Side-chain preferences of an antibody against V-type ATP synthase subunit D

The surface covered by this antibody Fv is a mostly helical face of V-type ATP synthase subunit D from Haemonchus contortus, where acidic side chains lie among hydrophobic patches. All structures and effects on binding described here are computed, and none has been measured.

Target sequence: MSYKLTTPKRRLTYYSGKLETLITRYKAEGLETVMLPDEEKEISHNAARGKLQRLGERVGTIETTTTKIEEKLKDYAEAIDSLAEPSPKDVEDFERYSSRGEDAMSMAFDYTLQLQARIRAFDRRTQASQNILTRAEQNAPQMSP

Starting antibody: VH: EVQLQQSGPELVKPGASVKMSCKASGYTFTDEKMHWVKQKPGQGLEWIGYIRPSDGVTKYNEKFKGKATLTSDKSSSTAYMELSSLTSEDSAVYYCARGSEFAYWGQGTLVTVSA VL: DIVMTQSPATLSVTPGDRVSLSCRASQSIRKTVHWYRQKSHESPRLLIKYADSRSSGIPSRFSGSGSGSDFTLSINSVEPEDVGVYYCQNGLAYPVTFGSGTKLEIK

Modelled complex:
Amino acid sequence: MSYKLTTPKRRLTYYSGKLETLITRYKAEGLETVMLPDEEKEISHNAARGKLQRLGERVGTIETTTTKIEEKLKDYAEAIDSLAEPSPKDVEDFERYSSRGEDAMSMAFDYTLQLQARIRAFDRRTQASQNILTRAEQNAPQMSP
Amino acid sequence: EVQLQQSGPELVKPGASVKMSCKASGYTFTDEKMHWVKQKPGQGLEWIGYIRPSDGVTKYNEKFKGKATLTSDKSSSTAYMELSSLTSEDSAVYYCARGSEFAYWGQGTLVTVSA
Amino acid sequence: DIVMTQSPATLSVTPGDRVSLSCRASQSIRKTVHWYRQKSHESPRLLIKYADSRSSGIPSRFSGSGSGSDFTLSINSVEPEDVGVYYCQNGLAYPVTFGSGTKLEIK
């Protein structure tokens, strides 16, 4: 009986810890250089694209890990429901470890919203800077650094 | 079998406070969250917050900060909610519920605020 | 806060009908949605967890589907005991939020 619960519990624990560590690390590193490019300065498309790519990679990594937690939460819920009379300990463990997994997913949801807002802000600035460069090229004279 | 037994109905005056209880039996749950949910007559469900009895950590819906205070007593497996400065808007049934999926609900405590 | 929008508000049916209840989240909550039925003068009862997993003891006529922001609870042959109000719940983000409910009635 406990063997049906062992694998989902262990994998849920692993992925919950992984997501917690990822979010903690990303927050400690900060959202790299949150200042938007100055509109009066030439903006490097490579630098802006690099920051967008890095933010996107963080979102992707969080989403992948969150998907694993969600799968294991569902697996664990199905496993506990397959038992005719789960023990009090089985029910306690299910609630404890499921709560941890759900809390990790909730933290990831909140942090992903912050990252997506930053991605949208960088996209707007990058598009605006491209439009400025395009107009300058169309209307010469030479731009001065 | 897990059961959540709530304290009986309360008839209270505006401006007063009320404290209700939710006793868990059939299993100890000090590491598990106890949630509280409000339902006004004929209306839907509104989450108030939770308490985790093992360490006393609470989380509140912003709408209920300052209105509801969640506490617990590990030795009796009982969670408490106190509602303060009662108004007619606080007249409702209040449920406790256990777990992230709310598989277990108490029977509800009816609070009626009447002048 | 994640807003859970349920439709229809009321659904009047004949026993044996197949019905579907809609729940829409204002933001993606993946599959972390739970469904409850509340009969008159009773506490809510968990029916479906994680969008499509029946809780223990729930008849097979109940099923759930959906992912992201659009979710459906289906009853493939309504019985008189199914009368009540059905709520969906955001289980992903705090604060926990519920839909306004769909009242199921027998004609």
């Amino acid at each position: 009986m406990s063997y049906k619960l062992t694998t989902p519990k262990r994998r849920l624990t692993y992925y919950s810890g992984k997501l917690e560590t990822l979010i903690t690390r990303y927050k400690a590193e900060g959202l790299e250089t949150v200042m938007l490019p100055d509109e009066e300065k030439e903006i490097s498309h490579n630098a802006a694209r690099g920051k967008l790519q890095r933010l996107g990679e963080r979102v992707g990594t969080i989403e992948t890990t969150t998907t694993k937690i969600e799968e294991k939460l569902k697996d664990y819920a199905e496993a506990i429901d397959s038992l005719a009379e789960p023990s009090p300990k089985d029910v306690e463990d299910f609630e404890r470890y499921s709560s941890r997994g759900e809390d990790a997913m909730s933290m990831a949801f909140d942090y992903t919203l912050q990252l997506q807002a930053r991605i949208r802000a960088f996209d707007r600035r990058t598009q605006a800077s491209q439009n400025i460069l395009t107009r300058a090229e169309q209307n010469a004279p030479q731009m001065s650094p | 079998e897990v059961q959540l037994q709530q304290s009986g109905p309360e008839l209270v005056k505006p401006g007063a406070s009320v404290k209700m209880s939710c006793k868990a039996s059939g299993y100890t749950f000090t590491d598990e969250k106890m949630h509280w949910v409000k339902q006004k007559p004929g209306q839907g469900l509104e989450w108030i917050g939770y308490i985790r009895p093992s360490d006393g950590v609470t989380k509140y819906n912003e709408k209920f900060k300052g209105k509801a205070t969640l506490t617990s007593d590990k030795s009796s497996s009982t969670a408490y909610m106190e509602l303060s400065s009662l108004t007619s808007e606080d007249s409702a049934v209040y449920y406790c519920a256990r777990g992230s999926e709310f598989a277990y609900w108490g029977q509800g405590t009816l609070v009626t605020v009447s002048a | 806060d994640i807003v859970m929008t349920q439709s229809p508000a009321t659904l009047s049916v004949t026993p044996g009908d197949r019905v579907s209840l809609s729940c829409r989240a204002s933001q993606s909550i993946r599959k972390t949605v739970h469904w409850y039925r509340q009969k008159s003068h009773e506490s809510p009862r968990l029916l479906i967890k994680y969008a499509d997993s029946r809780s223990s003891g729930i008849p097979s006529r109940f099923s759930g589907s959906g992912s992201g922001s659009d979710f459906t609870l289906s009853i493939n042959s309504v019985e008189p005991e199914d009368v009540g109000v059905y709520y969906c719940q955001n289980g992903l983000a705090y604060p926990v939020t519920f839909g306004s409910g769909t009242k199921l009635e027998i004609k």

Numbering is sequential along each chain, and antibody residues are marked heavy or light. Each variant is built on the current lead, initially the starting antibody.

The first variant combines heavy R to P at position 52, S to P at 100 and E to I at 101 with light S to N at 55. It is a far poorer predicted binder, with no reliable placement on the target. In the lead, heavy S100 hydrogen-bonds to target E102, heavy E101 lies near that same acid, and the other two residues only graze the surface. Proline removes a hydroxyl at 100 and may distort the loop, but no single mutation can be blamed.

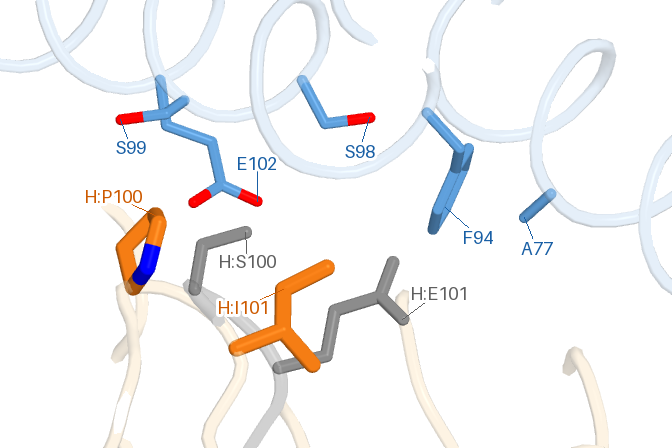
Heavy S to P at 100 and E to I at 101 near target F94, S98 and E102, with old side chains gray, new ones orange and target residues blue. Throughout, dashed lines are the polar contacts of just the one model drawn; the text follows the consensus of the predictions, so the two can differ.

With heavy K to D at position 33, the modelled interface deteriorates sharply. This CDR-H1 lysine hydrogen-bonds to target S99 and forms a salt bridge with target D103. Aspartate probably turns that attraction into repulsion, and no convincing complex emerges.

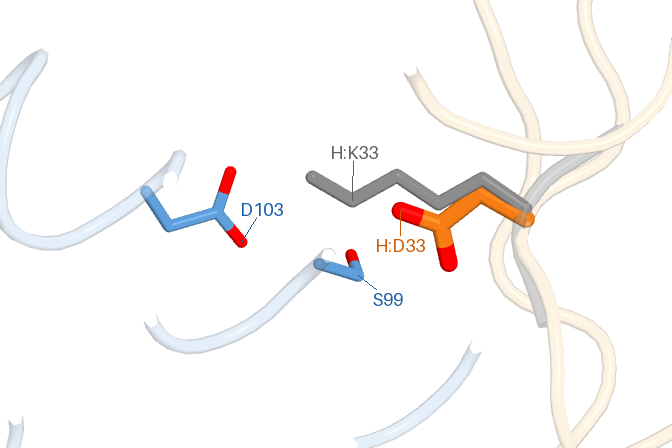
Heavy K to D at 33, overlaid on the lead's pose beside target S99 and D103.

Heavy S to V at position 100 outperforms the lead in silico. The CDR-H3 serine's hydrogen bond to target E102 gives way to valine packing against target S98, S99 and E102. Heavy E101 also ceases to crowd that acid, while light Y50 loses its hydrogen bond to it. Compact nonpolar packing and reduced repulsion appear to outweigh the lost bonds. This variant becomes the current lead.

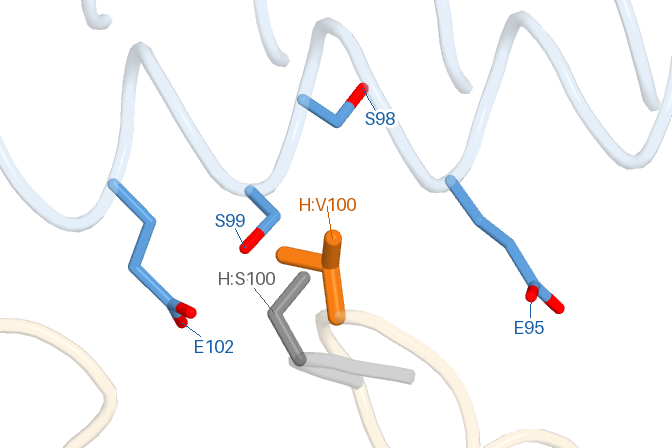
Heavy S to V at 100 among target E95, S98, S99 and E102.

Heavy Y to L at position 27 and T to N at 28, together with light T to G at 32 and A to H at 93, give a much poorer predicted binder. In the lead, the two heavy residues meet target P88 and E92, light T32 hydrogen-bonds to target E70, and light A93 rests on target F109. Widely separated contacts are altered at once, and without a dependable model their effects cannot be separated.

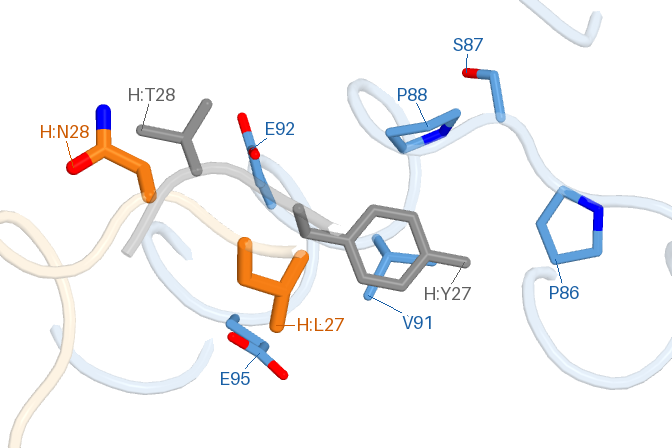
Heavy Y to L at 27 and T to N at 28 near target P88, V91 and E92.

Light A to E at position 93 underperforms severely in silico and yields no trustworthy pose. The small CDR-L3 alanine lies against target F109, whose hydrophobic ring is presumably a poor neighbour for a larger, charged side chain.

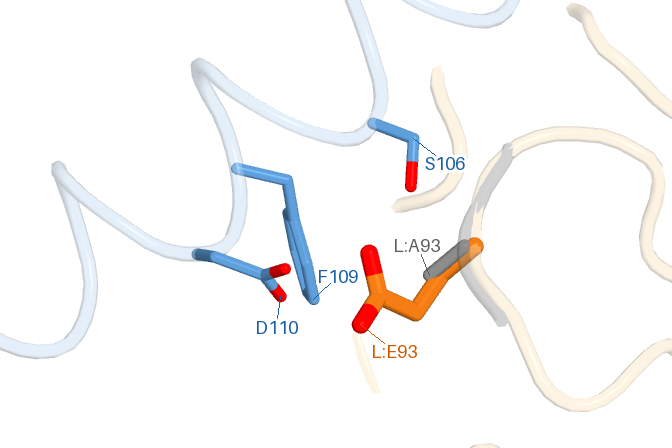
Light A to E at 93 beside target S106, F109 and D110.

The next variant carries heavy Y to W at position 27 and R to N at 98, with light K to N at 49 and S to R at 53. The modelled interface deteriorates greatly, leaving the binding mode uncertain. The lead has salt bridges from heavy R98 to target E95 and from light K49 to target D81, which asparagine cannot form. Added bulk may also disturb heavy 27 at target P88 and light 53 at target E78.

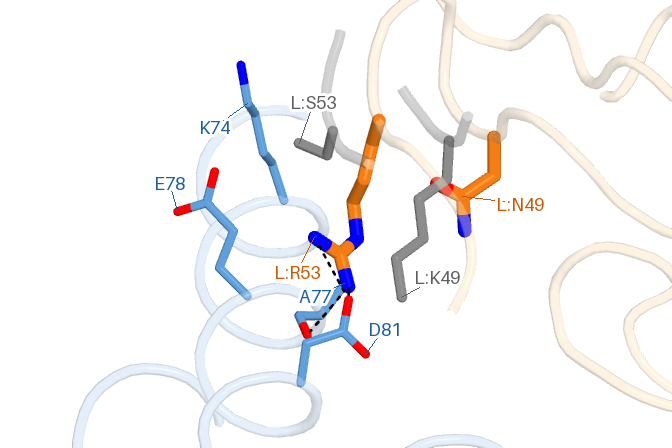
Light K to N at 49 and S to R at 53 near target A77, E78 and D81.

Combining heavy K to Y at position 33 with light Q to W at 27, S to D at 53 and S to N at 56 produces a far poorer predicted binder that cannot be placed confidently. The charge paired with target D103 is again removed, and an acid replaces light S53, a hydrogen-bond partner of target E78. Either could be costly, as could the light mutations at 27 and 56, near target F109 and D81 respectively.

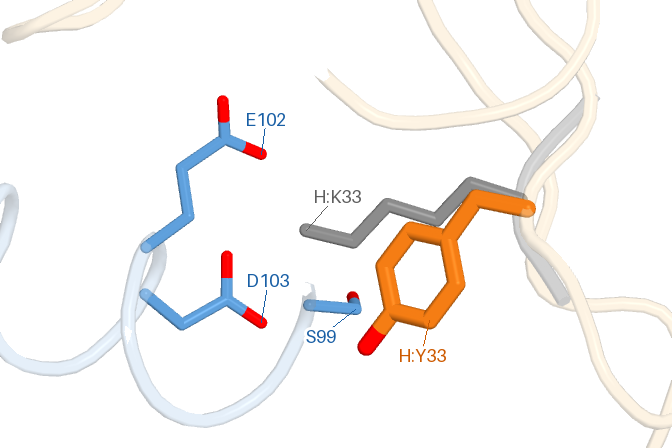
Heavy K to Y at 33, overlaid on the lead's pose beside target S99, E102 and D103.

Heavy T to L at position 28 and R to G at 98, joined by light R to F at 30 and Y to E at 50, underperform by a wide margin in silico. The original heavy residues bond to target E92 and E95, light R30 hydrogen-bonds to target T67 and the E63 backbone, and light Y50 covers target L73, K74 and A77. No credible pose results. Removing two positive charges and adding a negative one plausibly suits this acidic face badly.

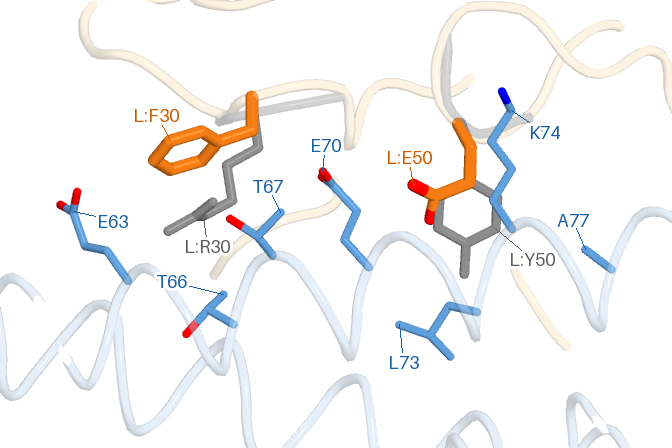
Light R to F at 30 and Y to E at 50, overlaid on the lead's pose along target E63, T67, E70, L73 and K74.

With heavy T to N at position 28 and E to Y at 101, plus light K to T at 31 and T to M at 32, the modelled interface improves. Heavy Y101 reaches target A77 as well as F94. Light T31 removes a positive charge near target K74 and adds a hydrogen bond to target E70, while light M32 trades bonds to E70 for packing on target E102 and M105. Light Y50 regains its bond to target E102.

The losses include the bond from heavy 28 to target E92 and a salt bridge from heavy R52 to target D103. Broader packing and less repulsion probably compensate, although the credit belongs to the set. All four mutations pass into the current lead.

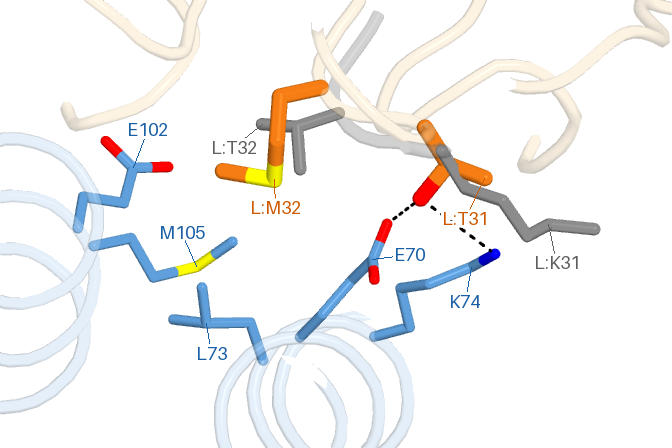
Light K to T at 31 and T to M at 32 among target E70, K74, E102 and M105.

Light S to A at position 56 performs about as well as the lead in silico and is not retained. Both side chains merely brush target D81, so the hydroxyl seems dispensable.

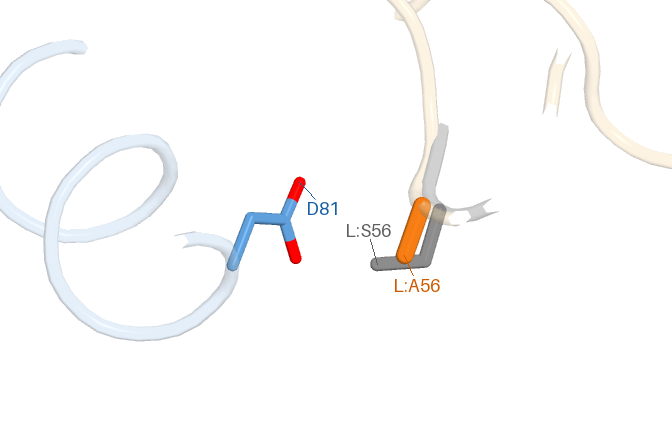
Light S to A at 56 beside target D81.

Heavy D to W at position 31 gives a comparable predicted binder, and the lead stands. Aspartate pairs with target R96 but sits near the like charge of target E92. Tryptophan packs on both and hydrogen-bonds to E92, while heavy R52 recovers its salt bridge. The gains and the lost charge pair apparently cancel.

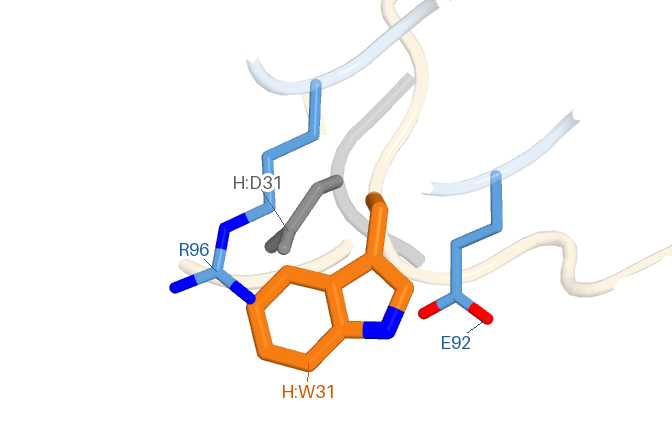
Heavy D to W at 31 beside target E92 and R96.

After heavy R to P at position 52, predicted binding is essentially unchanged, and the mutation is not kept. A marginal CDR-H2 contact with target D103 disappears, and light K49 regains packing on target A77. This tolerance suggests that the first variant suffered from its other mutations, though the background differs.

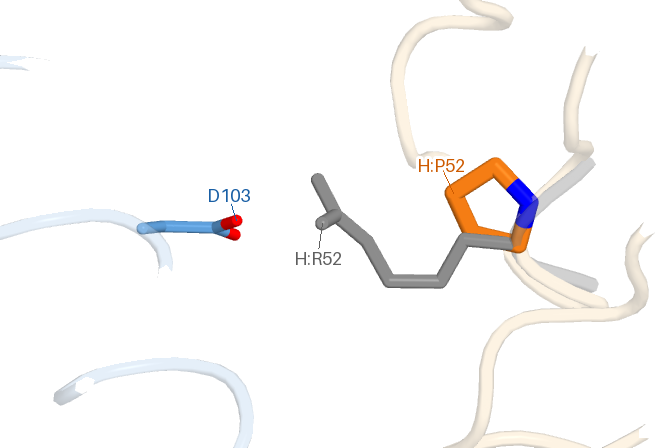
Heavy R to P at 52 near target D103.

Heavy F to Y at position 29, with light Q to V at 27, K to T at 49 and G to S at 91, roughly matches the lead in silico without replacing it. Heavy Y29 gains packing on target P88, V91 and E92, light V27 settles against target F109, and light S91 grazes target E102. These additions may be offset by lost salt bridges from light K49 to target D81 and light R30 to target E63.

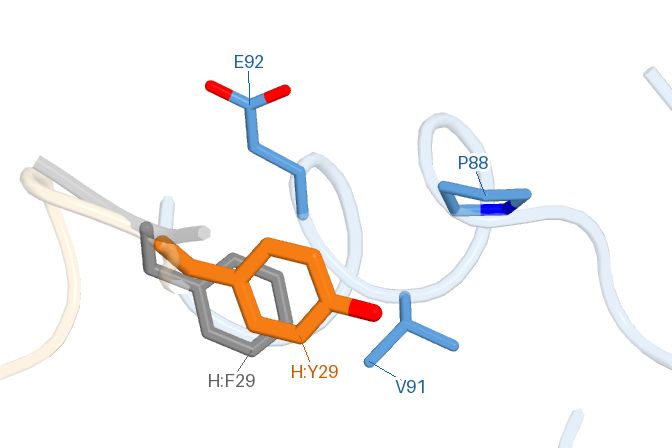
Heavy F to Y at 29 beside target P88, V91 and E92.

Heavy E to S at position 32, with light T to S at 31, R to L at 54 and V to I at 96, makes neither a better nor a poorer predicted binder, so the lead is kept. Light S31 preserves the bonds to target E70, and light 54 and 96 still make little or no contact. Heavy S32 replaces repulsion from target E95 with a hydrogen bond, and the contacts do not explain why no benefit follows.

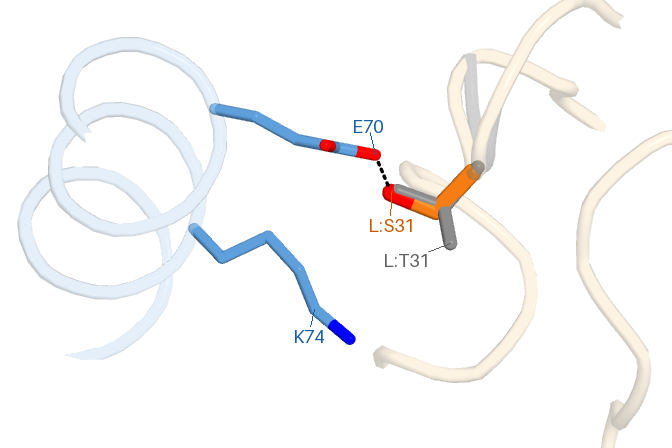
Light T to S at 31 beside target E70 and K74.

The best design overall therefore carries heavy N28, V100 and Y101 with light T31 and M32. It is a far better predicted binder than the starting antibody, and its interface is modelled with confidence.

Final antibody: VH: EVQLQQSGPELVKPGASVKMSCKASGYNFTDEKMHWVKQKPGQGLEWIGYIRPSDGVTKYNEKFKGKATLTSDKSSSTAYMELSSLTSEDSAVYYCARGVYFAYWGQGTLVTVSA VL: DIVMTQSPATLSVTPGDRVSLSCRASQSIRTMVHWYRQKSHESPRLLIKYADSRSSGIPSRFSGSGSGSDFTLSINSVEPEDVGVYYCQNGLAYPVTFGSGTKLEIK

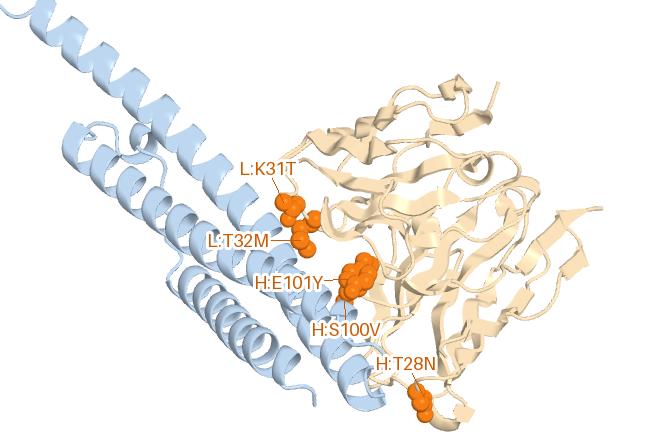
The final complex, with the target pale blue, the antibody pale orange and side chains that differ from the start as orange spheres.

Against this target, the predictions favor uncharged packing at the centre: valine at heavy 100 against target S98, S99 and E102 and, on evidence from combined mutations, an aromatic at heavy 101 by target F94 and methionine at light 32 by target M105. Light Y50 covers target L73 and A77, while nonpolar light L92 and A93 meet target F109. Around these, they favor lysine at heavy 33 for target D103 and, less certainly, arginine at light 30 and a small hydroxyl side chain at light 31 for target E70. Heavy 31, heavy 52 and light 56 tolerate the substitutions tried. The predictions argue against acids at heavy 33 or light 93, and against combinations that strip several positive charges from residues facing this acidic surface.